# Recognition of a UPF0250 protein by an antibody Fv

The target is the UPF0250 protein CMP95_11285 from Gammaproteobacteria. The site is a largely nonpolar helix face, bordered by strands and loops bearing polar and charged groups.

Target sequence: MNNRIPLENLKIQFPCEYPIKVIGTTSPKFFMTVMQILLKYDPSLSLAKTSERMSREGKYTSITFQFFAQGEQQLKSMFAELKNCSMVRLVL

Starting Fv: VH: QVQLVQSGAEVKKPGSSVKVSCKASGGTFSTSMMSWVRQAPGQGLEYLGWIIPAGDFTKYNEKFKGRVTITADKSTSTAYMELSSLRSEDTAVYYCARVDENEETDSLDFYWGQGTMVTVSS VL: DVVMTQSPLSLPVTLGQPASISCRSSQSLLDDNGNNLLYWFQQRPGQSPRRLIYKGSDRSSGVPDRFSGSGSGTDFTLKISRVEAEDVGVYYCMQAVRDIMTFGQGTKLEIK

Predicted complex (target, then binder):
Amino acid sequence: MNNRIPLENLKIQFPCEYPIKVIGTTSPKFFMTVMQILLKYDPSLSLAKTSERMSREGKYTSITFQFFAQGEQQLKSMFAELKNCSMVRLVL
Amino acid sequence: QVQLVQSGAEVKKPGSSVKVSCKASGGTFSTSMMSWVRQAPGQGLEYLGWIIPAGDFTKYNEKFKGRVTITADKSTSTAYMELSSLRSEDTAVYYCARVDENEETDSLDFYWGQGTMVTVSS
Amino acid sequence: DVVMTQSPLSLPVTLGQPASISCRSSQSLLDDNGNNLLYWFQQRPGQSPRRLIYKGSDRSSGVPDRFSGSGSGTDFTLKISRVEAEDVGVYYCMQAVRDIMTFGQGTKLEIK
């Protein structure tokens, strides 16, 4: 069953906390770049509301954030910036 | 220009702890990766771990089995490394290094402190 | 764990002669975009390390062109085309493909 809906088809009431999952190649740059982008769009972001998983051999990392979303344009801009990063494989 | 100034040398007894500071100036501290690397006398470089201060996001080398704690104070742009349950083999120069992403070259820039000698002797 | 192995560990060289240092990793250092996440550092006596090479082959700003890096995947080489007295020190390769970076054992370059 598909549990993802394109953002333009959602009726989200802002502001809200929005779960974002970022998956990418494990490296120091991945952690720094993702954190830099997320903090640009949500300066209140806290690791207390994050979770992290690594693949069995450590090549890939998945980080889930509870992101404070203030609007559709904010989310779309943040998604676009994350997806443009060479080490980011998937943004959900 | 980025500068890192570390606290002074320390002499410690086995079983005690040491906390080394690293004050950063220039650039943006909160989103940098503030790293700690040590070098025992006549030995190579060994990574201890790092922190990204903005979210207190830390990673540690498993070799140290929870003996190392890395923290940061954004208001003073200072990173700290605490190593507990000290042994004689922990005698080393401890370096902090600020690691920044360079988007133009798609690489990591490294800025090193001057090093802090920690001597553990009975 | 990504193990970085350097050879030789000691490298005495006559001034003006070339030097070559090998670095081998236990796993590929290529990322999904084809970049080698391999760095070379120089540590002169009594000094902190200094980055010489990034991405396996690209020289850092201010590094003389007598230094060159080559290789890909698991096998990398640092070459100095003509060794000068200021080149004395220890050279390290380092991987950046994992959350914790690791260094090779170091190669001590000395003038004989």

All structures and binding outcomes described here come from computation, not measurement. Binder residues carry H: or L: for the heavy or light chain, numbered sequentially along each; target residues have no prefix. Each round makes one mutation in the running best, initially the starting Fv.

## The helix and its polar borders

Round 1 makes H:p.Glu101Ala in CDR-H3, where the glutamate lies against Lys29 and hydrogen-bonds to Thr33. Predicted binding is improved, and the mutation is kept. Alanine only grazes the helix, but H:Glu103 now pairs with Lys29 and bonds to Thr33, while two light-chain hydrogen bonds disappear. Position 103 may be the better place for the carboxylate.

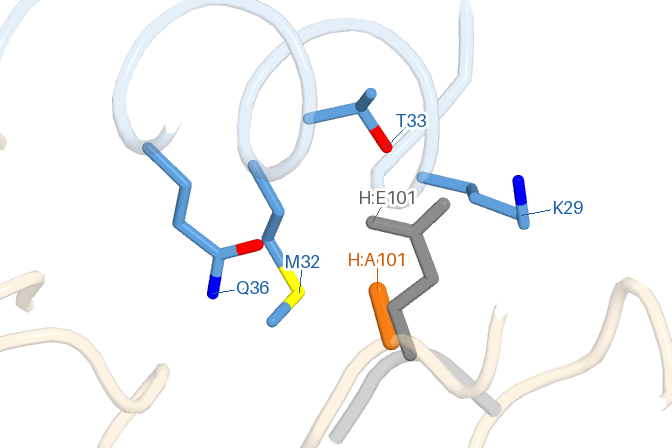
H:p.Glu101Ala beside Lys29, Met32 and Thr33, with the old side chain gray, the new one orange and target residues blue. Dashes in these pictures mark polar contacts in a single prediction; the discussion ignores those that don't recur across predictions.

In round 2, H:p.Lys59His replaces a CDR-H2 lysine that rests on Phe31 and forms a salt bridge with Glu52. The variant comes out far behind in the prediction. It cannot be placed reliably on the target; histidine, shorter and mostly uncharged, probably fails to sustain the ion pair.

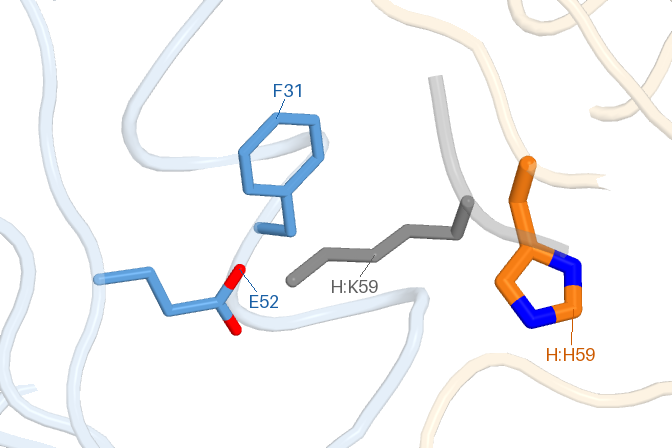
H:p.Lys59His with Phe31 and Glu52.

Round 3 tests L:p.Asn33Lys in CDR-L1, where asparagine hydrogen-bonds to the Ser86 backbone. Predicted binding is essentially unchanged, so asparagine stays. Lysine leans on Ser86, and L:Asp32 gains a hydrogen bond to Thr25, which may compensate for the one lost.

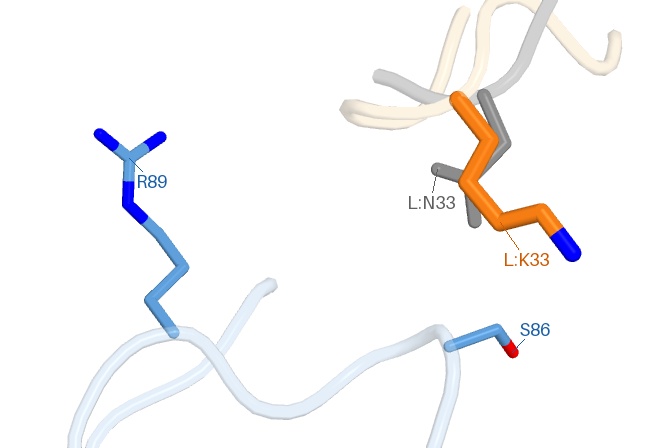
L:p.Asn33Lys near Ser86 and Arg89.

## CDR-H3 around Lys29

Round 4, H:p.Glu103Trp, changes the glutamate now engaging Lys29 and Thr33. It is predicted to be strongly deleterious and is dropped. No dependable bound structure emerges, but a bulky, neutral indole seems a poor substitute for a carboxylate serving two polar partners.

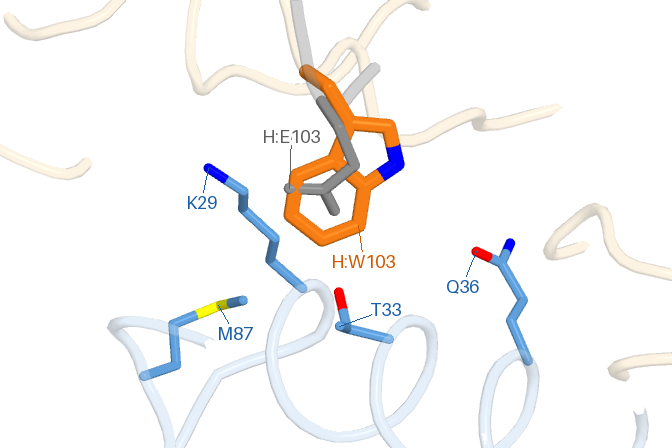
H:p.Glu103Trp with Lys29, Thr33, Gln36 and Met87.

H:Asp106 also forms a salt bridge with Lys29, and round 5 applies H:p.Asp106Gly. Predicted binding is sharply reduced. The bound arrangement is uncertain; the cause could be the missing polar contact, a more flexible loop, or both.

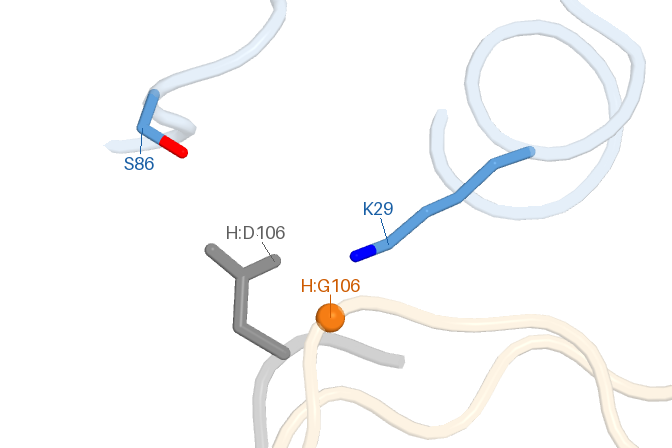
H:p.Asp106Gly beside Lys29 and Ser86.

Round 6 gives the same salt-bridging residue an amide, through H:p.Asp106Asn. This is predicted to be about neutral, and the running best keeps aspartate. Asparagine hydrogen-bonds to Lys29, suggesting that this position needs a polar partner for the lysine more than a charge.

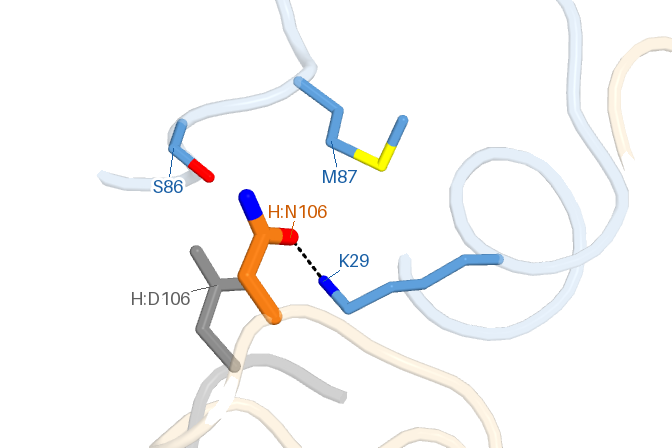
H:p.Asp106Asn beside Lys29, Ser86 and Met87.

## The nonpolar patch and its rim

Round 7 introduces H:p.Phe57Tyr in CDR-H2, where the ring contacts Phe31, Met35, Leu45, Ser46 and Leu47. The variant comes out ahead in the prediction and becomes the running best. Tyrosine retains Phe31, Met35 and Leu47 and hydrogen-bonds to Glu52, while the like-charged L:Asp99 no longer sits close to that glutamate. A ring tipped with a hydroxyl appears to suit this boundary between nonpolar and charged surface.

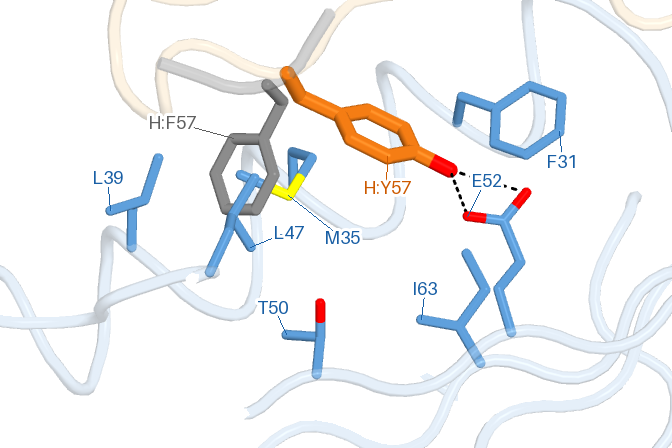
H:p.Phe57Tyr among Phe31, Met35, Leu47 and Glu52.

In round 8, H:p.Thr31Lys alters a CDR-H1 threonine touching Gln36. Predicted binding is reduced, and threonine remains. Lysine touches Gln36 too, so the contacts do not explain the difference.

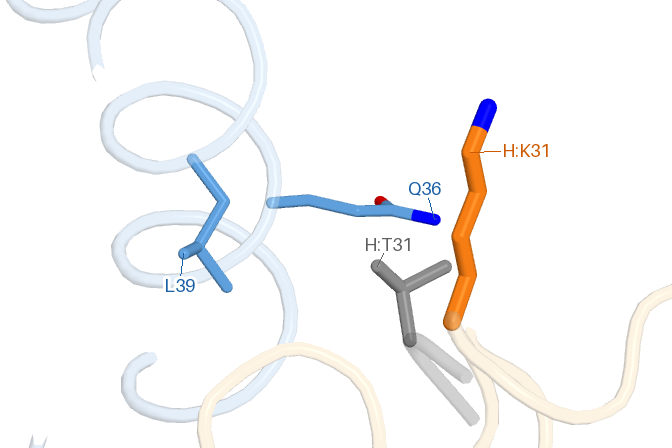
H:p.Thr31Lys with Gln36 and Leu39.

Round 9 makes H:p.Asp56Gly at a CDR-H2 residue that just brushes Leu47. The mutation is predicted to be deleterious. Glycine is similarly peripheral, and L:Ala96 gains contact with Pro28; neither accounts for the loss, which might reflect a looser loop.

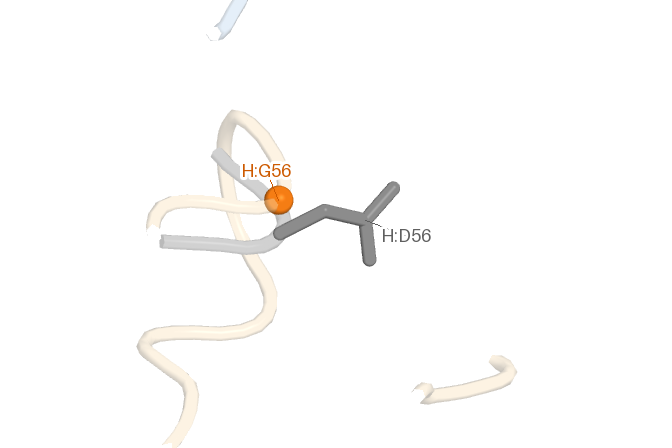
H:p.Asp56Gly, with no target residue near enough to draw.

## The light chain against the target's loops

Round 10 tests L:p.Arg98Gln in CDR-L3, where arginine lies along Gly58 and hydrogen-bonds to the Glu57 backbone. The variant falls far behind in the prediction. Glutamine makes only glancing contact with Thr26, Ser27 and Pro28, and probably lacks the reach to hold the Glu57 loop.

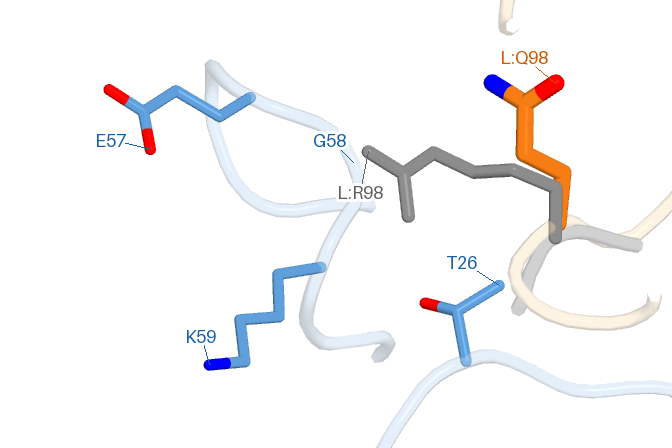
L:p.Arg98Gln with the target's Thr26, Glu57, Gly58 and Lys59.

Round 11 returns to the asparagine bonded to the Ser86 backbone, with L:p.Asn33Leu. Predicted binding is greatly reduced. Leucine touches Ser86 without a hydrogen bond, and L:Asp32 loses a salt bridge to the target's Lys59. Since lysine is tolerated here without the backbone bond, polarity may matter more than that particular interaction.

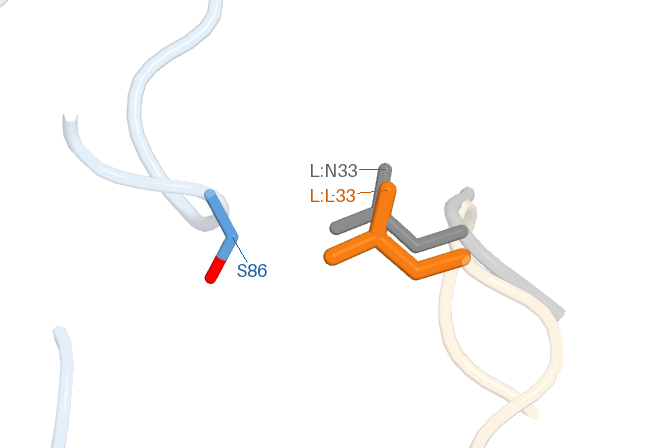
L:p.Asn33Leu next to Ser86.

In round 12, L:p.Ala96Leu enlarges a CDR-L3 residue in faint contact with Thr26, Ser27 and Pro28. The predicted effect is strongly deleterious, so alanine stays. The complex cannot be modelled with confidence, plausibly because leucine finds no room at the start of the helix.

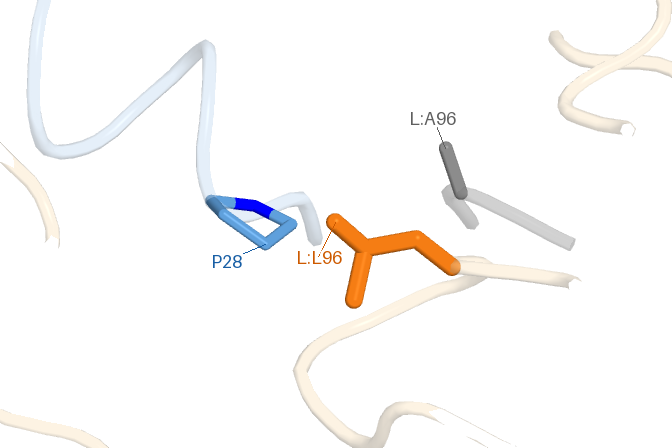
L:p.Ala96Leu facing Pro28.

## Along the helix face and beside it

Round 13, H:p.Tyr57Ile, replaces the ring spanning Phe31, Met35, Leu47 and Glu52. Isoleucine comes out far behind in the prediction. It reaches only Phe31 and Met35, and contacts shift in CDR-H3 and the light chain. A short, branched side chain apparently cannot cover the patch, and it offers Glu52 no hydrogen bond.

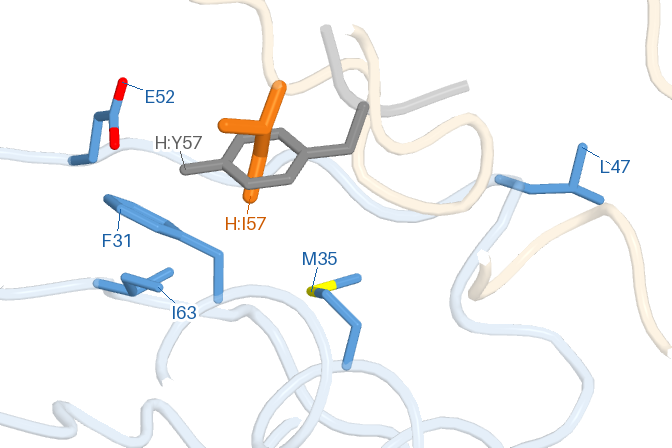
H:p.Tyr57Ile among Phe31, Met35, Leu47 and Glu52.

Round 14 applies H:p.Ala101Ile to the alanine from round 1, which now rests against Lys29. The mutation is predicted to be beneficial and is carried forward. Isoleucine contacts both Lys29 and Met32; L:Asp32 bonds to Thr25, and L:Ala96 settles against Pro28. Added nonpolar contact may help outweigh two losses at Lys29, the H:Glu103 salt bridge and the H:Leu108 contact.

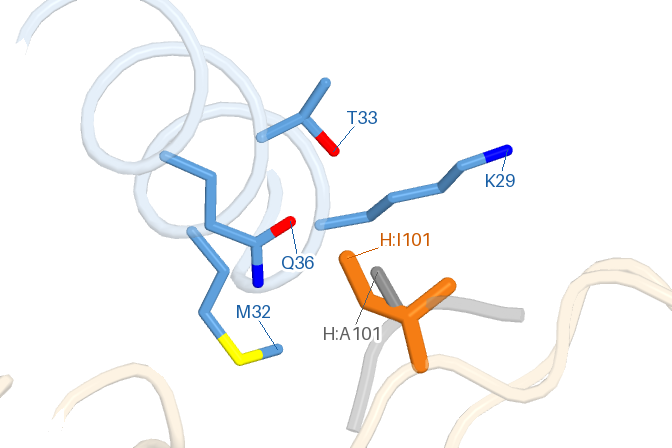
H:p.Ala101Ile against Lys29, Met32, Thr33 and Gln36.

Round 15 exchanges that isoleucine, lying across Lys29 and Met32, through H:p.Ile101Asp. Predicted binding is reduced, and isoleucine is retained. Aspartate gains a salt bridge to Lys29 but gives up Met32. As with the original glutamate, stripping water from a carboxylate here may cost more than its polar contact repays.

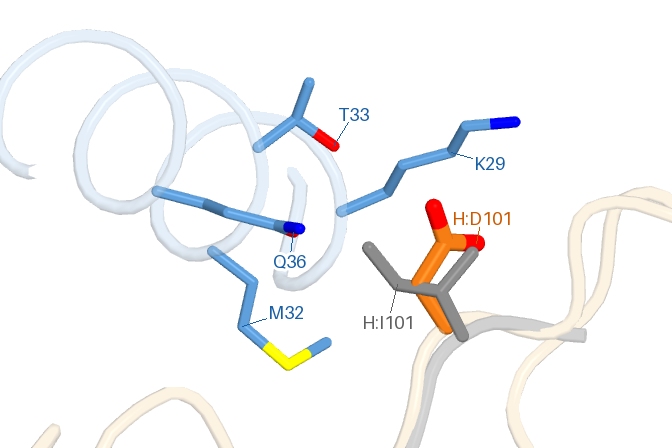
H:p.Ile101Asp against Lys29, Met32, Thr33 and Gln36.

In round 16, L:p.Gln27Lys changes a CDR-L1 glutamine that skims Glu57. Predicted binding is about unchanged, and the running best stands. Lysine also scarcely reaches Glu57 and forms no salt bridge, so the opposite charges are probably too loosely associated to matter.

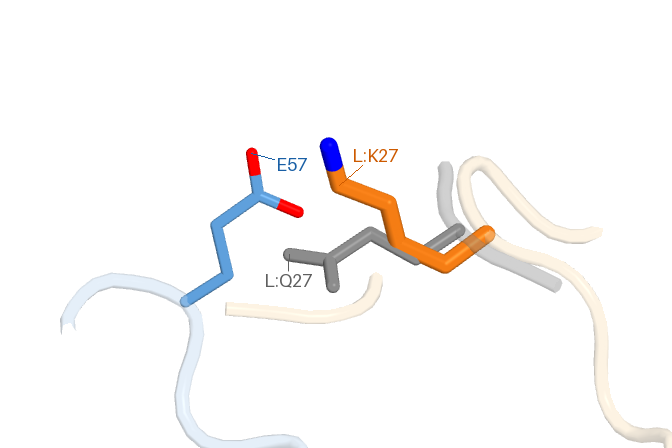
L:p.Gln27Lys near Glu57.

Round 17 makes H:p.Met33Thr in CDR-H1, where methionine touches both Pro28 and Met32. This is predicted to be highly deleterious. Threonine keeps only Met32, and despite added CDR-H3 contacts, the light chain's gains from round 14 disappear. Methionine's length seems necessary to span the two helix turns.

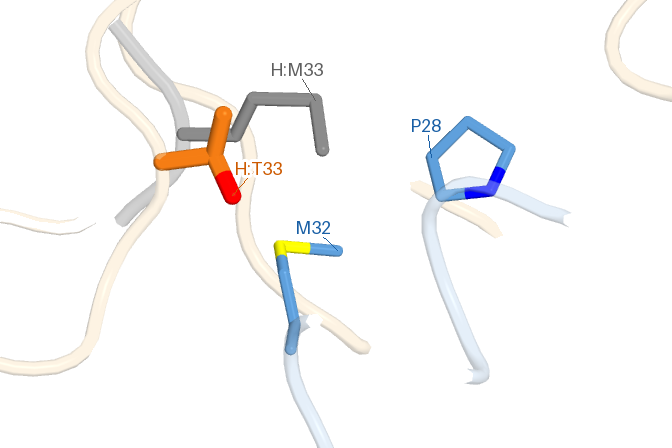
H:p.Met33Thr with Pro28 and Met32.

Round 18 introduces H:p.Gly55Pro in CDR-H2, where glycine makes marginal contact with Met35, Leu39 and Leu47. The variant comes out ahead in the prediction and is adopted. Proline sits against all three, although H:Ile52 loses contact with Met35. The ring likely fills a nonpolar hollow and may also stiffen the loop.

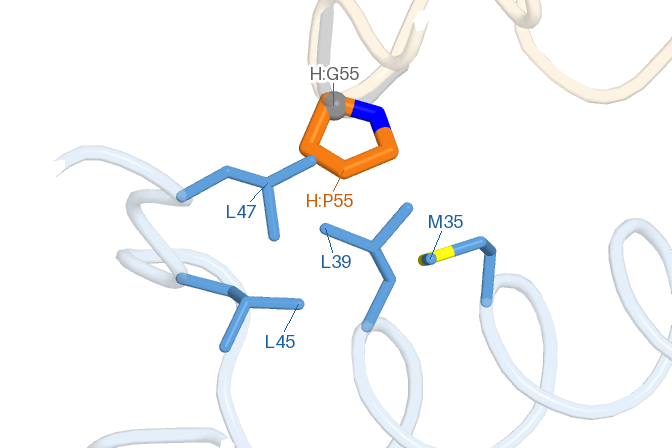
H:p.Gly55Pro among Met35, Leu39, Leu45 and Leu47.

## The interface as a whole

The overall best design combines H:p.Gly55Pro, H:p.Phe57Tyr and H:p.Glu101Ile, and its predicted binding is greatly improved over the starting Fv, with a confidently modelled interface.

Final Fv: VH: QVQLVQSGAEVKKPGSSVKVSCKASGGTFSTSMMSWVRQAPGQGLEYLGWIIPAPDYTKYNEKFKGRVTITADKSTSTAYMELSSLRSEDTAVYYCARVDINEETDSLDFYWGQGTMVTVSS VL: DVVMTQSPLSLPVTLGQPASISCRSSQSLLDDNGNNLLYWFQQRPGQSPRRLIYKGSDRSSGVPDRFSGSGSGTDFTLKISRVEAEDVGVYYCMQAVRDIMTFGQGTKLEIK

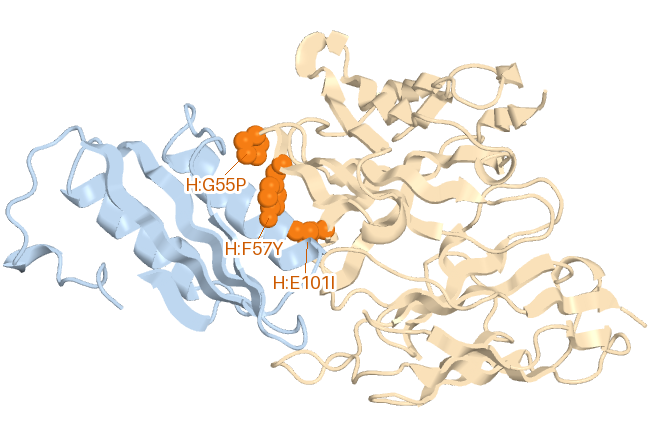
The final complex, with the target pale blue, the binder pale orange and side chains that differ from the start as orange spheres.

The predictions favor close nonpolar coverage of the helix: a long side chain such as H:Met33 across Pro28 and Met32, H:Ile101 against Lys29 and Met32, and H:Pro55 among Met35, Leu39 and Leu47. H:Trp50, H:Ile52, H:Leu108 and L:Met101 also surround Phe31 and Pro28, though their contributions are untested.

At the borders, they favor well-placed polar groups. Glu52 is served by the hydroxyl of aromatic H:Tyr57 and the charge of H:Lys59, Lys29 by an acid or amide at H:106, and the Glu57 backbone by the long reach of L:Arg98. L:33 fares best when polar, and L:96 when small.

The predictions disfavor acids at H:101, bulky nonpolar residues at H:103 or L:96, short branched ones at H:33 or H:57, glycine at H:56 or H:106, and lysine at H:31. Adding positive charge at the rim brings no predicted benefit at any position tried.